Scientist: The target is HypA, a hydrogenase maturation factor from Candidatus Venteria ishoeyi, possibly just one domain of it, and the binder is a nanobody.

Target: MHELAICQALIQQLETISRAHQQATIAVVHLQMGPLSGVVPALLADAFPIASAGTSAQDALLKITEGPLRVRCSTCGAETDARINKLICGACGDWHTTLISGDELLLERVELDVDDS

Starting nanobody: QVQLVESGGGLVQAGGSLRLSCAVSGRTSDVYNMGWFRQAPGKEREFVATINLILGSTLYADSVKGRFTISRDTAKNMVFLQMNSLKIEDTALYYCAVGRLRLGSDGRRESDYEYWGQGTQVTVSS

Folding the sequences together gives this model.
């Protein structure tokens, strides 16, 4: 399952972060998800408890926010917002565009239960 | 706000070695990937190497694999590129880049990086 494999990769990162902070418990994981990431948020949220079981992140809250979908126009050079099924320039309407954001899944922030700063 | 300063470029004969350094300063708490890119005159900027700062895993462009090594010093917030067996075709402006962790990406694309240095010139002569 694509979403489970992503969660397993995320847990690998979270475990490394936990070890670097005296085995701190992971409290909140903030993800930003692009609309074209190929990841379904509900499936990711369902997979996370499975992948995190028995780890420092097993009780962590997974917070997912939607990232922007933006394109760069090869004709006019503008960078504008686009729609998932209509990747055209918002300034001039040309469809010769390159995706500049919207296909990524970002680890934005990790909150730990122990503040050892 | 993250600032990057590259250093260590210069003129070197083919077959020689150089070590590039990238000093990273500012707010670095969410920086998870560091990479090197290069741009030869008249060409598009291309991927050279990347390192995942959490896992320590690395990836290299095929053209430099076995000759270049990316490494880090987390205590000093520095990333290095050791370049051995340099060839004339390695001549380029070398950029250091850093970014947030992108799950499902291998760090090869320019869009994987949010902050870029100004570049340091490497010139390889025969």
């Amino acid at each position: 399952m694509h979403e489970l494999a992503i969660c397993q990769a995320l847990i690998q990162q979270l475990e490394t972060i936990s070890r670097a902070h005296q085995q701190a418990t992971i409290a909140v994981v903030h993800l930003q998800m692009g609309p074209l990431s190929g990841v379904v948020p509900a499936l990711l949220a369902d997979a996370f408890p499975i992948a995190s079981a028995g780890t420092s992140a097993q009780d962590a809250l997974l917070k997912i926010t939607e990232g922007p979908l933006r394109v760069r126009c090869s004709t006019c050079g503008a960078e504008t917002d686009a729609r998932i099924n209509k990747l055209i320039c918002g300034a001039c309407g040309d469809w010769h565009t390159t995706l500049i954001s919207g296909d990524e899944l970002l680890l934005e922030r990790v909150e730990l239960d122990v503040d050892d700063s | 706000q993250v600032q990057l300063v590259e250093s260590g470029g210069g003129l070197v004969q083919a077959g020689g070695s150089l070590r590039l350094s990238c000093a990273v300063s500012g707010r670095t708490s969410d920086v998870y990937n560091m990479g090197w890119f290069r741009q030869a005159p008249g060409k598009e900027r291309e991927f050279v190497a990347t390192i995942n700062l959490i896992l320590g895993s690395t990836l290299y462009a095929d053209s430099v694999k076995g000759r270049f090594t990316i490494s880090r010093d987390t205590a000093k917030n520095m990333v290095f590129l050791q370049m051995n067996s340099l060839k004339i075709e390695d001549t380029a402006l070398y950029y250091c880049a850093v970014g947030r962790l992108r799950l499902g990406s291998d760090g090869r694309r320019e869009s994987d990086y949010e902050y870029w240095g100004q570049g340091t010139q490497v010139t390889v002569s025969s």

What does the site look like?

Colleague: It spans a helical face, from target Leu10 to Ile17, and a stretch of strand and loop, from Leu99 to Val110, that mixes leucines with charged residues. Numbering is sequential along each chain, not an antibody scheme. Structures and outcomes alike are predictions, with no affinity measurements behind them. Each design is compared with the template, the best so far.

Scientist: What happens with Ile54→Val in CDR2 and Arg100→Pro in CDR3?

Colleague: The pair is predicted to impair binding. Binder Ile54 rests against target Gln13, Thr16 and Ile17, while Arg100 touches target Leu106 and forms a salt bridge with Glu108. Valine shortens the reach and proline removes the charge, but no reliable pose emerges to show which matters.

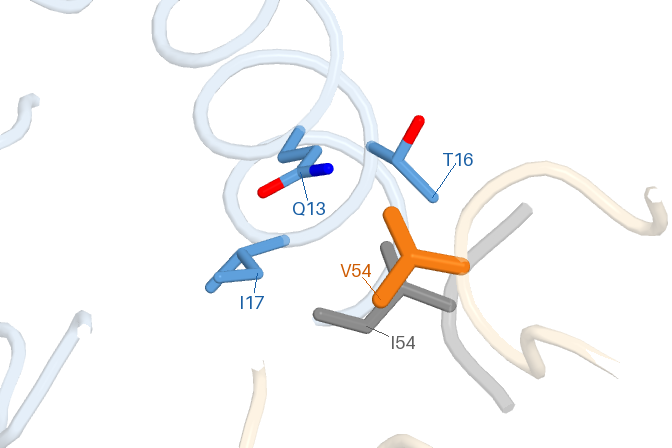
Ile54→Val beside target Gln13, Thr16 and Ile17, with the old side chain gray, the new one orange and target residues blue. Here and below, any dashes link polar atoms that lie close in one sampled model; the description keeps to bonds found in a majority of the models.

Scientist: And Asn52→Gln, Ile54→Pro and Arg102→Met?

Colleague: Predicted affinity decreases, and the nanobody's placement becomes uncertain. In the template, Asn52 grazes target Gln13 and Arg102 lies against target Glu104 and Leu106. Methionine gives up a positive charge beside an acidic residue, and proline may distort CDR2 where it meets the helix.

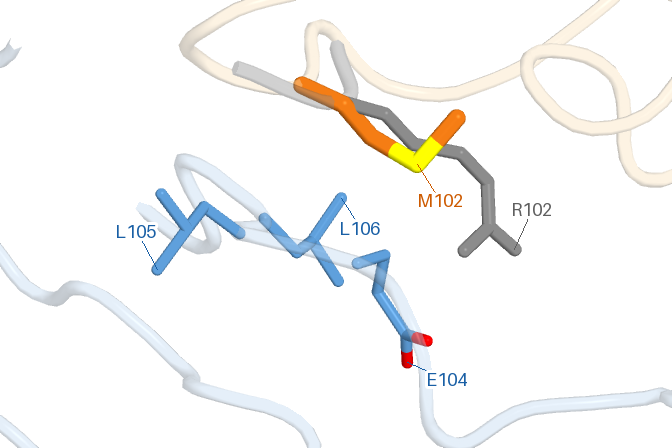
Arg102→Met near target Glu104, Leu105 and Leu106.

Scientist: How about Leu55→Val, Arg102→Tyr and Leu103→Tyr?

Colleague: The modelled interface deteriorates, leaving no dependable arrangement. Binder Leu55 normally touches target Gln12 and Gln13. Binder Leu103 nestles among target Ile6, Leu10 and Leu105, with a backbone hydrogen bond to Leu105. Tyrosine may be too bulky and polar there, though the other swaps could contribute.

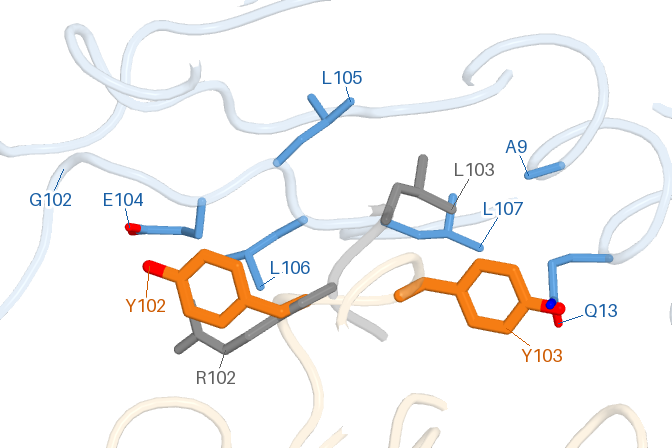
Leu103→Tyr and Arg102→Tyr laid onto the template's pose, near target Ala9, Gln13 and Glu104 to Leu107.

Scientist: Suppose Arg102→Tyr comes with Leu101→Ile instead?

Colleague: That is expected to reduce affinity, with no convincing pose. Binder Leu101 contacts target Gln13 and Leu107 and pairs with the Leu107 backbone. Isoleucine branches closer to the main chain and might fit poorly, or the missing arginine might be responsible.

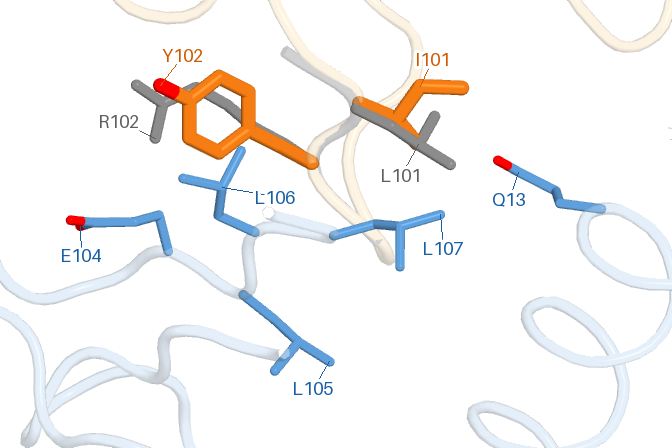
Leu101→Ile and Arg102→Tyr near target Gln13 and Glu104 to Leu107.

Scientist: What about Leu101→Phe, Leu103→Tyr and Arg109→Leu, all in CDR3?

Colleague: Together they are predicted to impair binding. Rings replace both leucines that pair with the target strand, and binder Arg109 gives up the charge for its salt bridge with target Asp103. Crowding is plausible, but the new pose is too uncertain to confirm it.

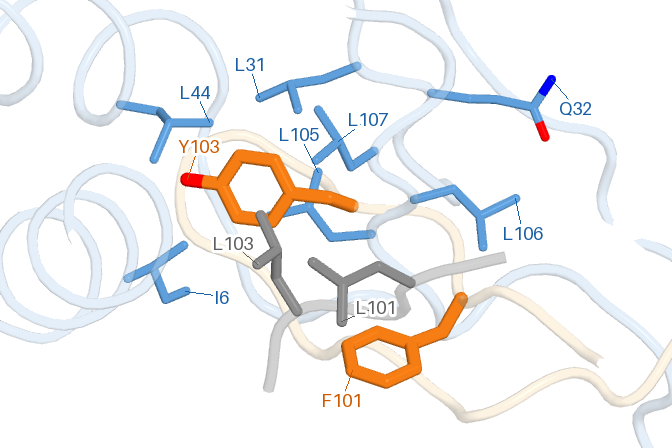
Leu103→Tyr and Leu101→Phe laid onto the template's pose, near target Ile6, Leu31, Leu105 and Leu107.

Scientist: And Leu103→Glu with Arg109→Gln?

Colleague: Predicted affinity decreases, and no trustworthy complex forms. Glutamate would bring a charge among the target's hydrophobic side chains, which is usually costly, and neutral glutamine cannot keep the salt bridge to target Asp103. The starting sequence remains the template.

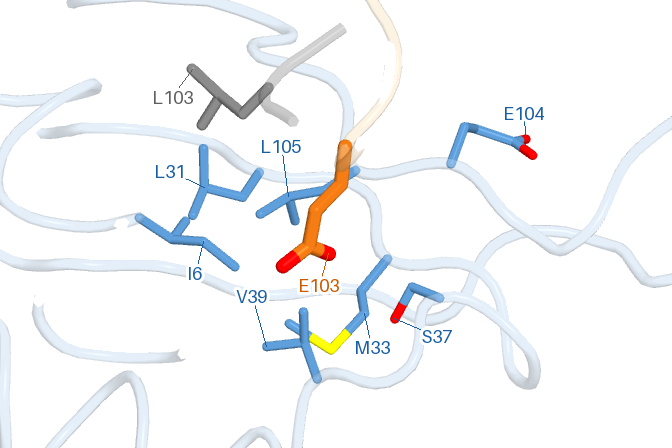
Leu103→Glu laid onto the template's pose, near target Ile6, Leu31, Met33 and Leu105.

Scientist: What comes of Val31→Thr in CDR1, with Arg100→Pro and Gly107→Thr in CDR3?

Colleague: The modelled interface improves, and all three carry forward. Binder positions 31 and 107 have no consistent target contact before or after. Pro100 trades the salt bridge for packing against target Leu106 and Glu108, perhaps stiffening the loop. Binder Tyr32 gains contact with target Arg109 and a hydrogen bond to the Val110 backbone, and binder Leu55 reaches Thr16, although Leu101 stops packing against target Leu107. This casts suspicion on Ile54→Val, the proline's earlier partner, without isolating any swap.

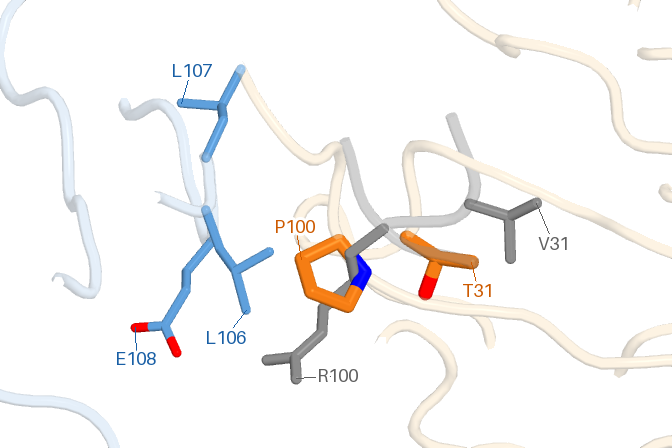
Arg100→Pro and Val31→Thr, with target Leu106, Leu107 and Glu108.

Scientist: From that template, what do Pro100→Asn and Leu103→Phe do?

Colleague: Predicted affinity decreases sharply, and the pose is no longer credible. Asparagine is more flexible and polar than the proline resting on target Leu106, while phenylalanine may overfill the space beside target Leu10 and Leu105.

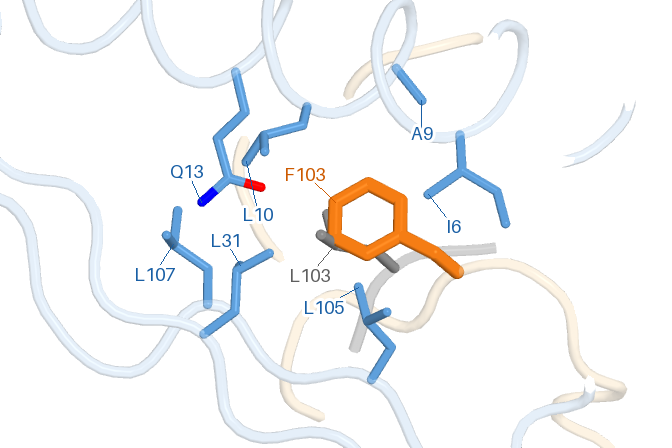
Leu103→Phe near target Ile6, Leu10, Leu31 and Leu105.

Scientist: And Asn52→Thr with Pro100→Arg, restoring the original residue?

Colleague: They are expected to reduce affinity greatly. In this template, binder Asn52 hydrogen-bonds to target Gln13, and threonine may be too short to do so. Arginine could in principle regain its salt bridge with target Glu108, but no stable placement appears.

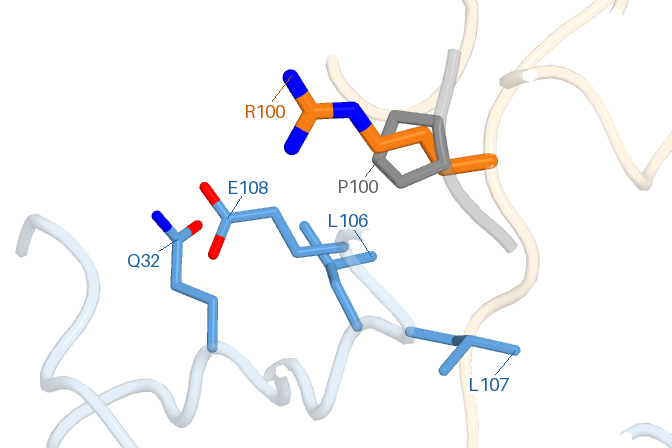
Pro100→Arg near target Gln32, Leu106, Leu107 and Glu108.

Scientist: How do Leu101→Pro and Ser111→Arg fare?

Colleague: The modelled interface deteriorates badly, with no clear pose. Proline lacks an amide hydrogen, so it could disrupt pairing with the target Leu107 backbone. Binder Ser111 hydrogen-bonds to the backbone of target Ile100, a close approach that may not accommodate arginine.

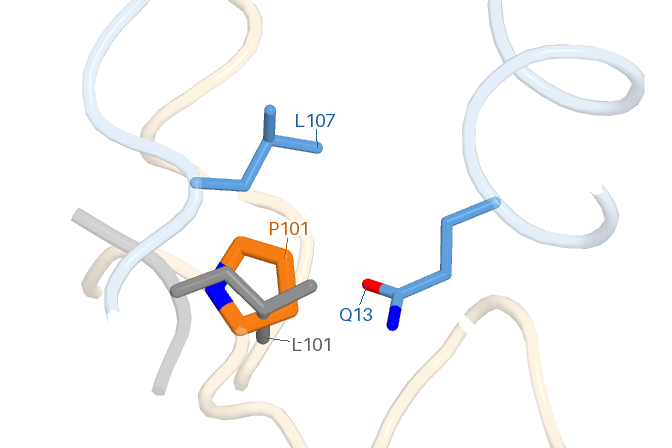
Leu101→Pro beside target Gln13 and Leu107.

Scientist: What about Asn52→Val and Pro100→Thr?

Colleague: This design is predicted to impair binding severely, and its position on the target is unresolved. Valine's side chain cannot hydrogen-bond to target Gln13, and threonine may loosen the loop beside target Leu106 and Glu108.

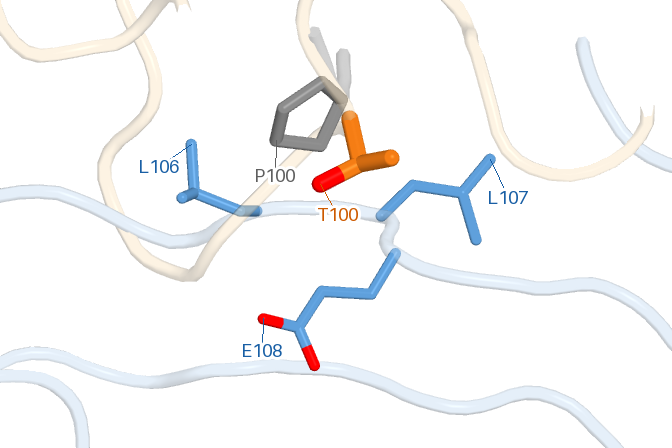
Pro100→Thr laid onto the template's pose, near target Leu106, Leu107 and Glu108.

Scientist: And Asn52→Gln with Leu103→Phe?

Colleague: Predicted affinity decreases steeply, again without a reliable pose. Glutamine keeps the amide but extends it, possibly overshooting target Gln13, and the ring may crowd target Leu10 and Leu105. Binder Pro100 is intact here, so keeping it is not enough.

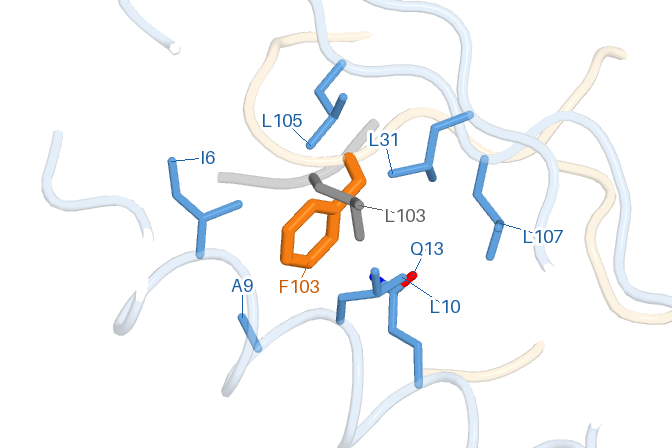
Leu103→Phe among target Ile6, Ala9, Leu10, Gln13 and Leu105.

Scientist: What follows from Asp30→Ser in CDR1 and Leu55→Asn in CDR2?

Colleague: They are expected to enhance affinity, and this design becomes the template. Binder Asp30 lay against target Arg109, whereas serine only brushes Glu108. Binder Leu55 covered target Gln12, Gln13 and Thr16, whereas asparagine just skims the last two. Lighter contacts don't explain the gain, though they suggest that neither old side chain is essential.

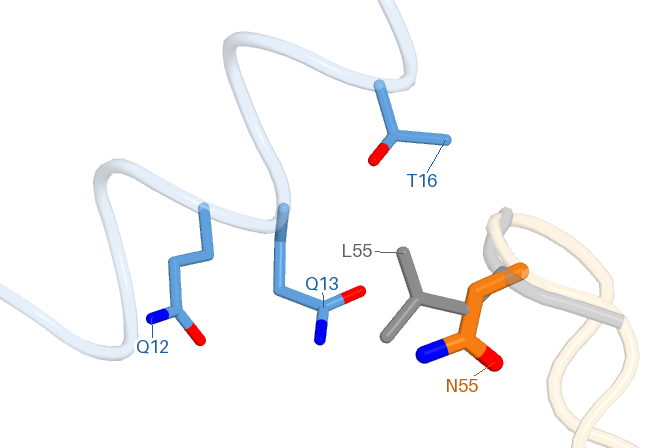
Leu55→Asn near target Gln12, Gln13 and Thr16.

Scientist: And Asn33→Glu in CDR1 with Asn55→Gly?

Colleague: The modelled interface improves substantially, so both join the template. Binder position 33 has no lasting target contact either way, and glycine gives up the light touch on target Gln13 and Thr16. The gains lie in CDR3: Arg102 now packs against target Asp103, and binder Arg109 meets target Leu99 and hydrogen-bonds to its backbone. The effect is probably indirect, perhaps through loop shape, and neither swap can take sole credit.

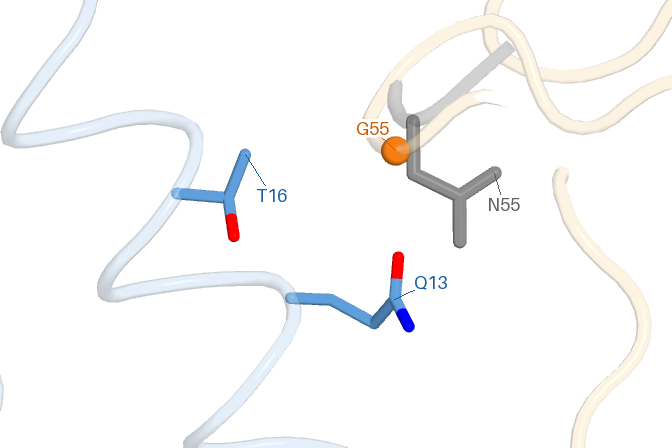
Asn55→Gly near target Gln13 and Thr16.

Scientist: What do Pro100→Met, Arg102→Asn and Leu103→His do?

Colleague: They are predicted to impair binding heavily, with no believable pose. By now binder Arg102 makes both a salt bridge and a hydrogen bond to the backbone of target Asp103, and asparagine lacks its charge and reach. Histidine brings polarity beside target Leu10 and Leu105, and methionine removes proline's constraint.

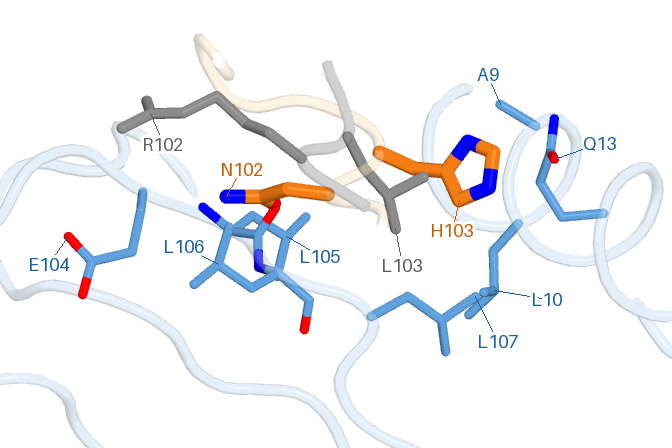
Arg102→Asn and Leu103→His laid onto the template's pose, near target Leu10 and Glu104 to Leu107.

Scientist: How about Pro100→Val and Leu103→Met?

Colleague: Predicted affinity decreases markedly. Binder Met103 keeps leucine's packing and backbone bond and adds target Ala9, but Val100 only grazes target Leu106, Leu107 and Glu108. CDR1 shifts too: Thr31 gains packing and a hydrogen bond to the backbone of target Leu107, while Ser29 leaves target Arg109 and Tyr32 leaves Leu107 and Glu108. That points tentatively toward the lost proline.

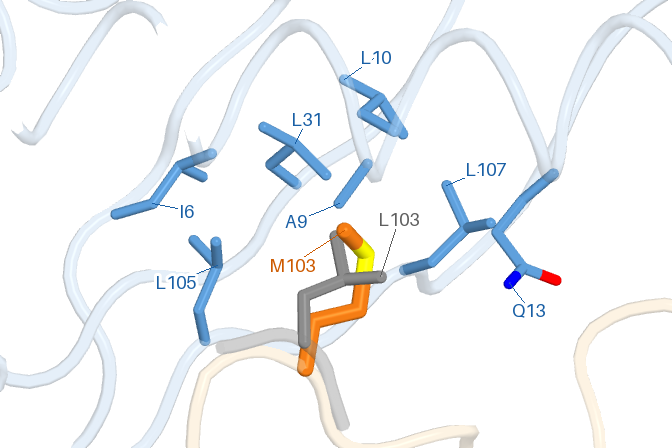
Leu103→Met among target Ala9, Leu10, Gln13 and Leu105.

Scientist: And Ser29→Gln, Ile54→Thr and Arg109→Tyr?

Colleague: These are expected to reduce affinity considerably. Binder Gln29 loses serine's contact with target Arg109. Thr54, smaller and more polar, keeps only target Thr16, losing Gln13 and Ile17. Tyr109 hydrogen-bonds to target Asp103 but forfeits the salt bridge and the hold on Leu99. Binder Asn52 also loses its bond to Gln13, and Asp112 leaves target Leu106. Binder Tyr32 and Leu53 pick up target Ile17, apparently too little to compensate.

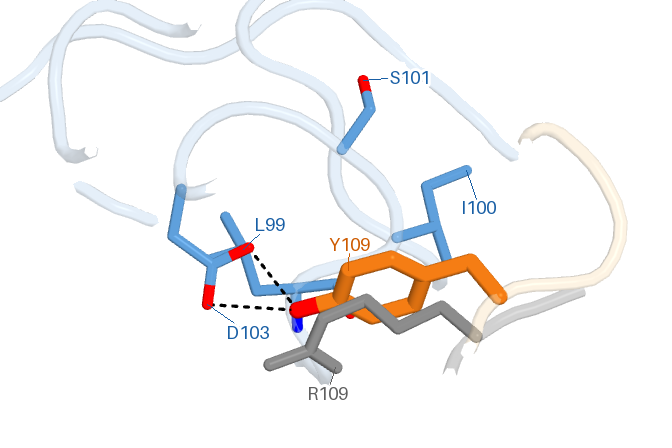
Arg109→Tyr near target Leu99, Ile100, Ser101 and Asp103.

Scientist: Which design is best overall?

Colleague: The template carrying Asp30→Ser, Val31→Thr, Asn33→Glu, Leu55→Gly, Arg100→Pro and Gly107→Thr. It is predicted to improve binding greatly over the start, and its modelled pose is confident.

Its sequence: QVQLVESGGGLVQAGGSLRLSCAVSGRTSSTYEMGWFRQAPGKEREFVATINLIGGSTLYADSVKGRFTISRDTAKNMVFLQMNSLKIEDTALYYCAVGPLRLGSDTRRESDYEYWGQGTQVTVSS

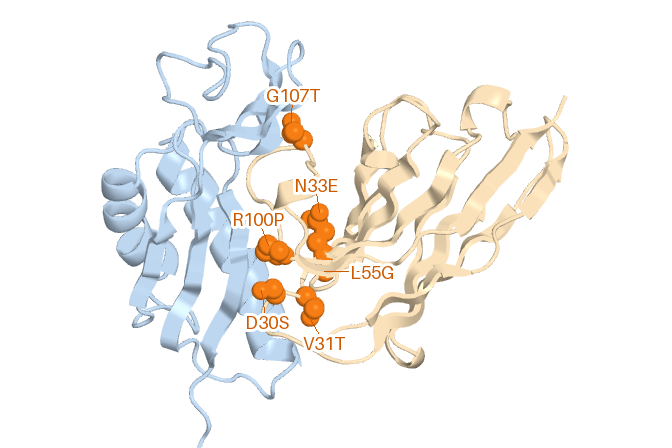
The whole final complex, with the target pale blue, the binder pale orange and side chains that differ from the start as orange spheres.

Scientist: So what does this target want from a binder?

Colleague: The predictions favor a CDR3 that pairs with the target strand, with leucines at binder 101 and 103 bonding to the backbones of target Leu107 and Leu105 and packing toward the helix. They favor proline at 100 against target Leu106 and Glu108, arginines at 102 and 109 around target Asp103, and a small serine at 111 by target Ile100. On the helix, binder Asn52 supplies an amide for Gln13 and Ile54 a hydrophobic surface for Ile17. Binder Tyr32 lies along target Leu107 to Val110, and framework Glu44 forms a salt bridge with target Arg72.

Binder positions 30 and 55 can be small. The predictions argue against aromatic or charged residues at 103, replacing Leu101 or Pro100, neutralizing either arginine, and altering Asn52 or Ile54. Because swaps always come in groups, each preference is an inference.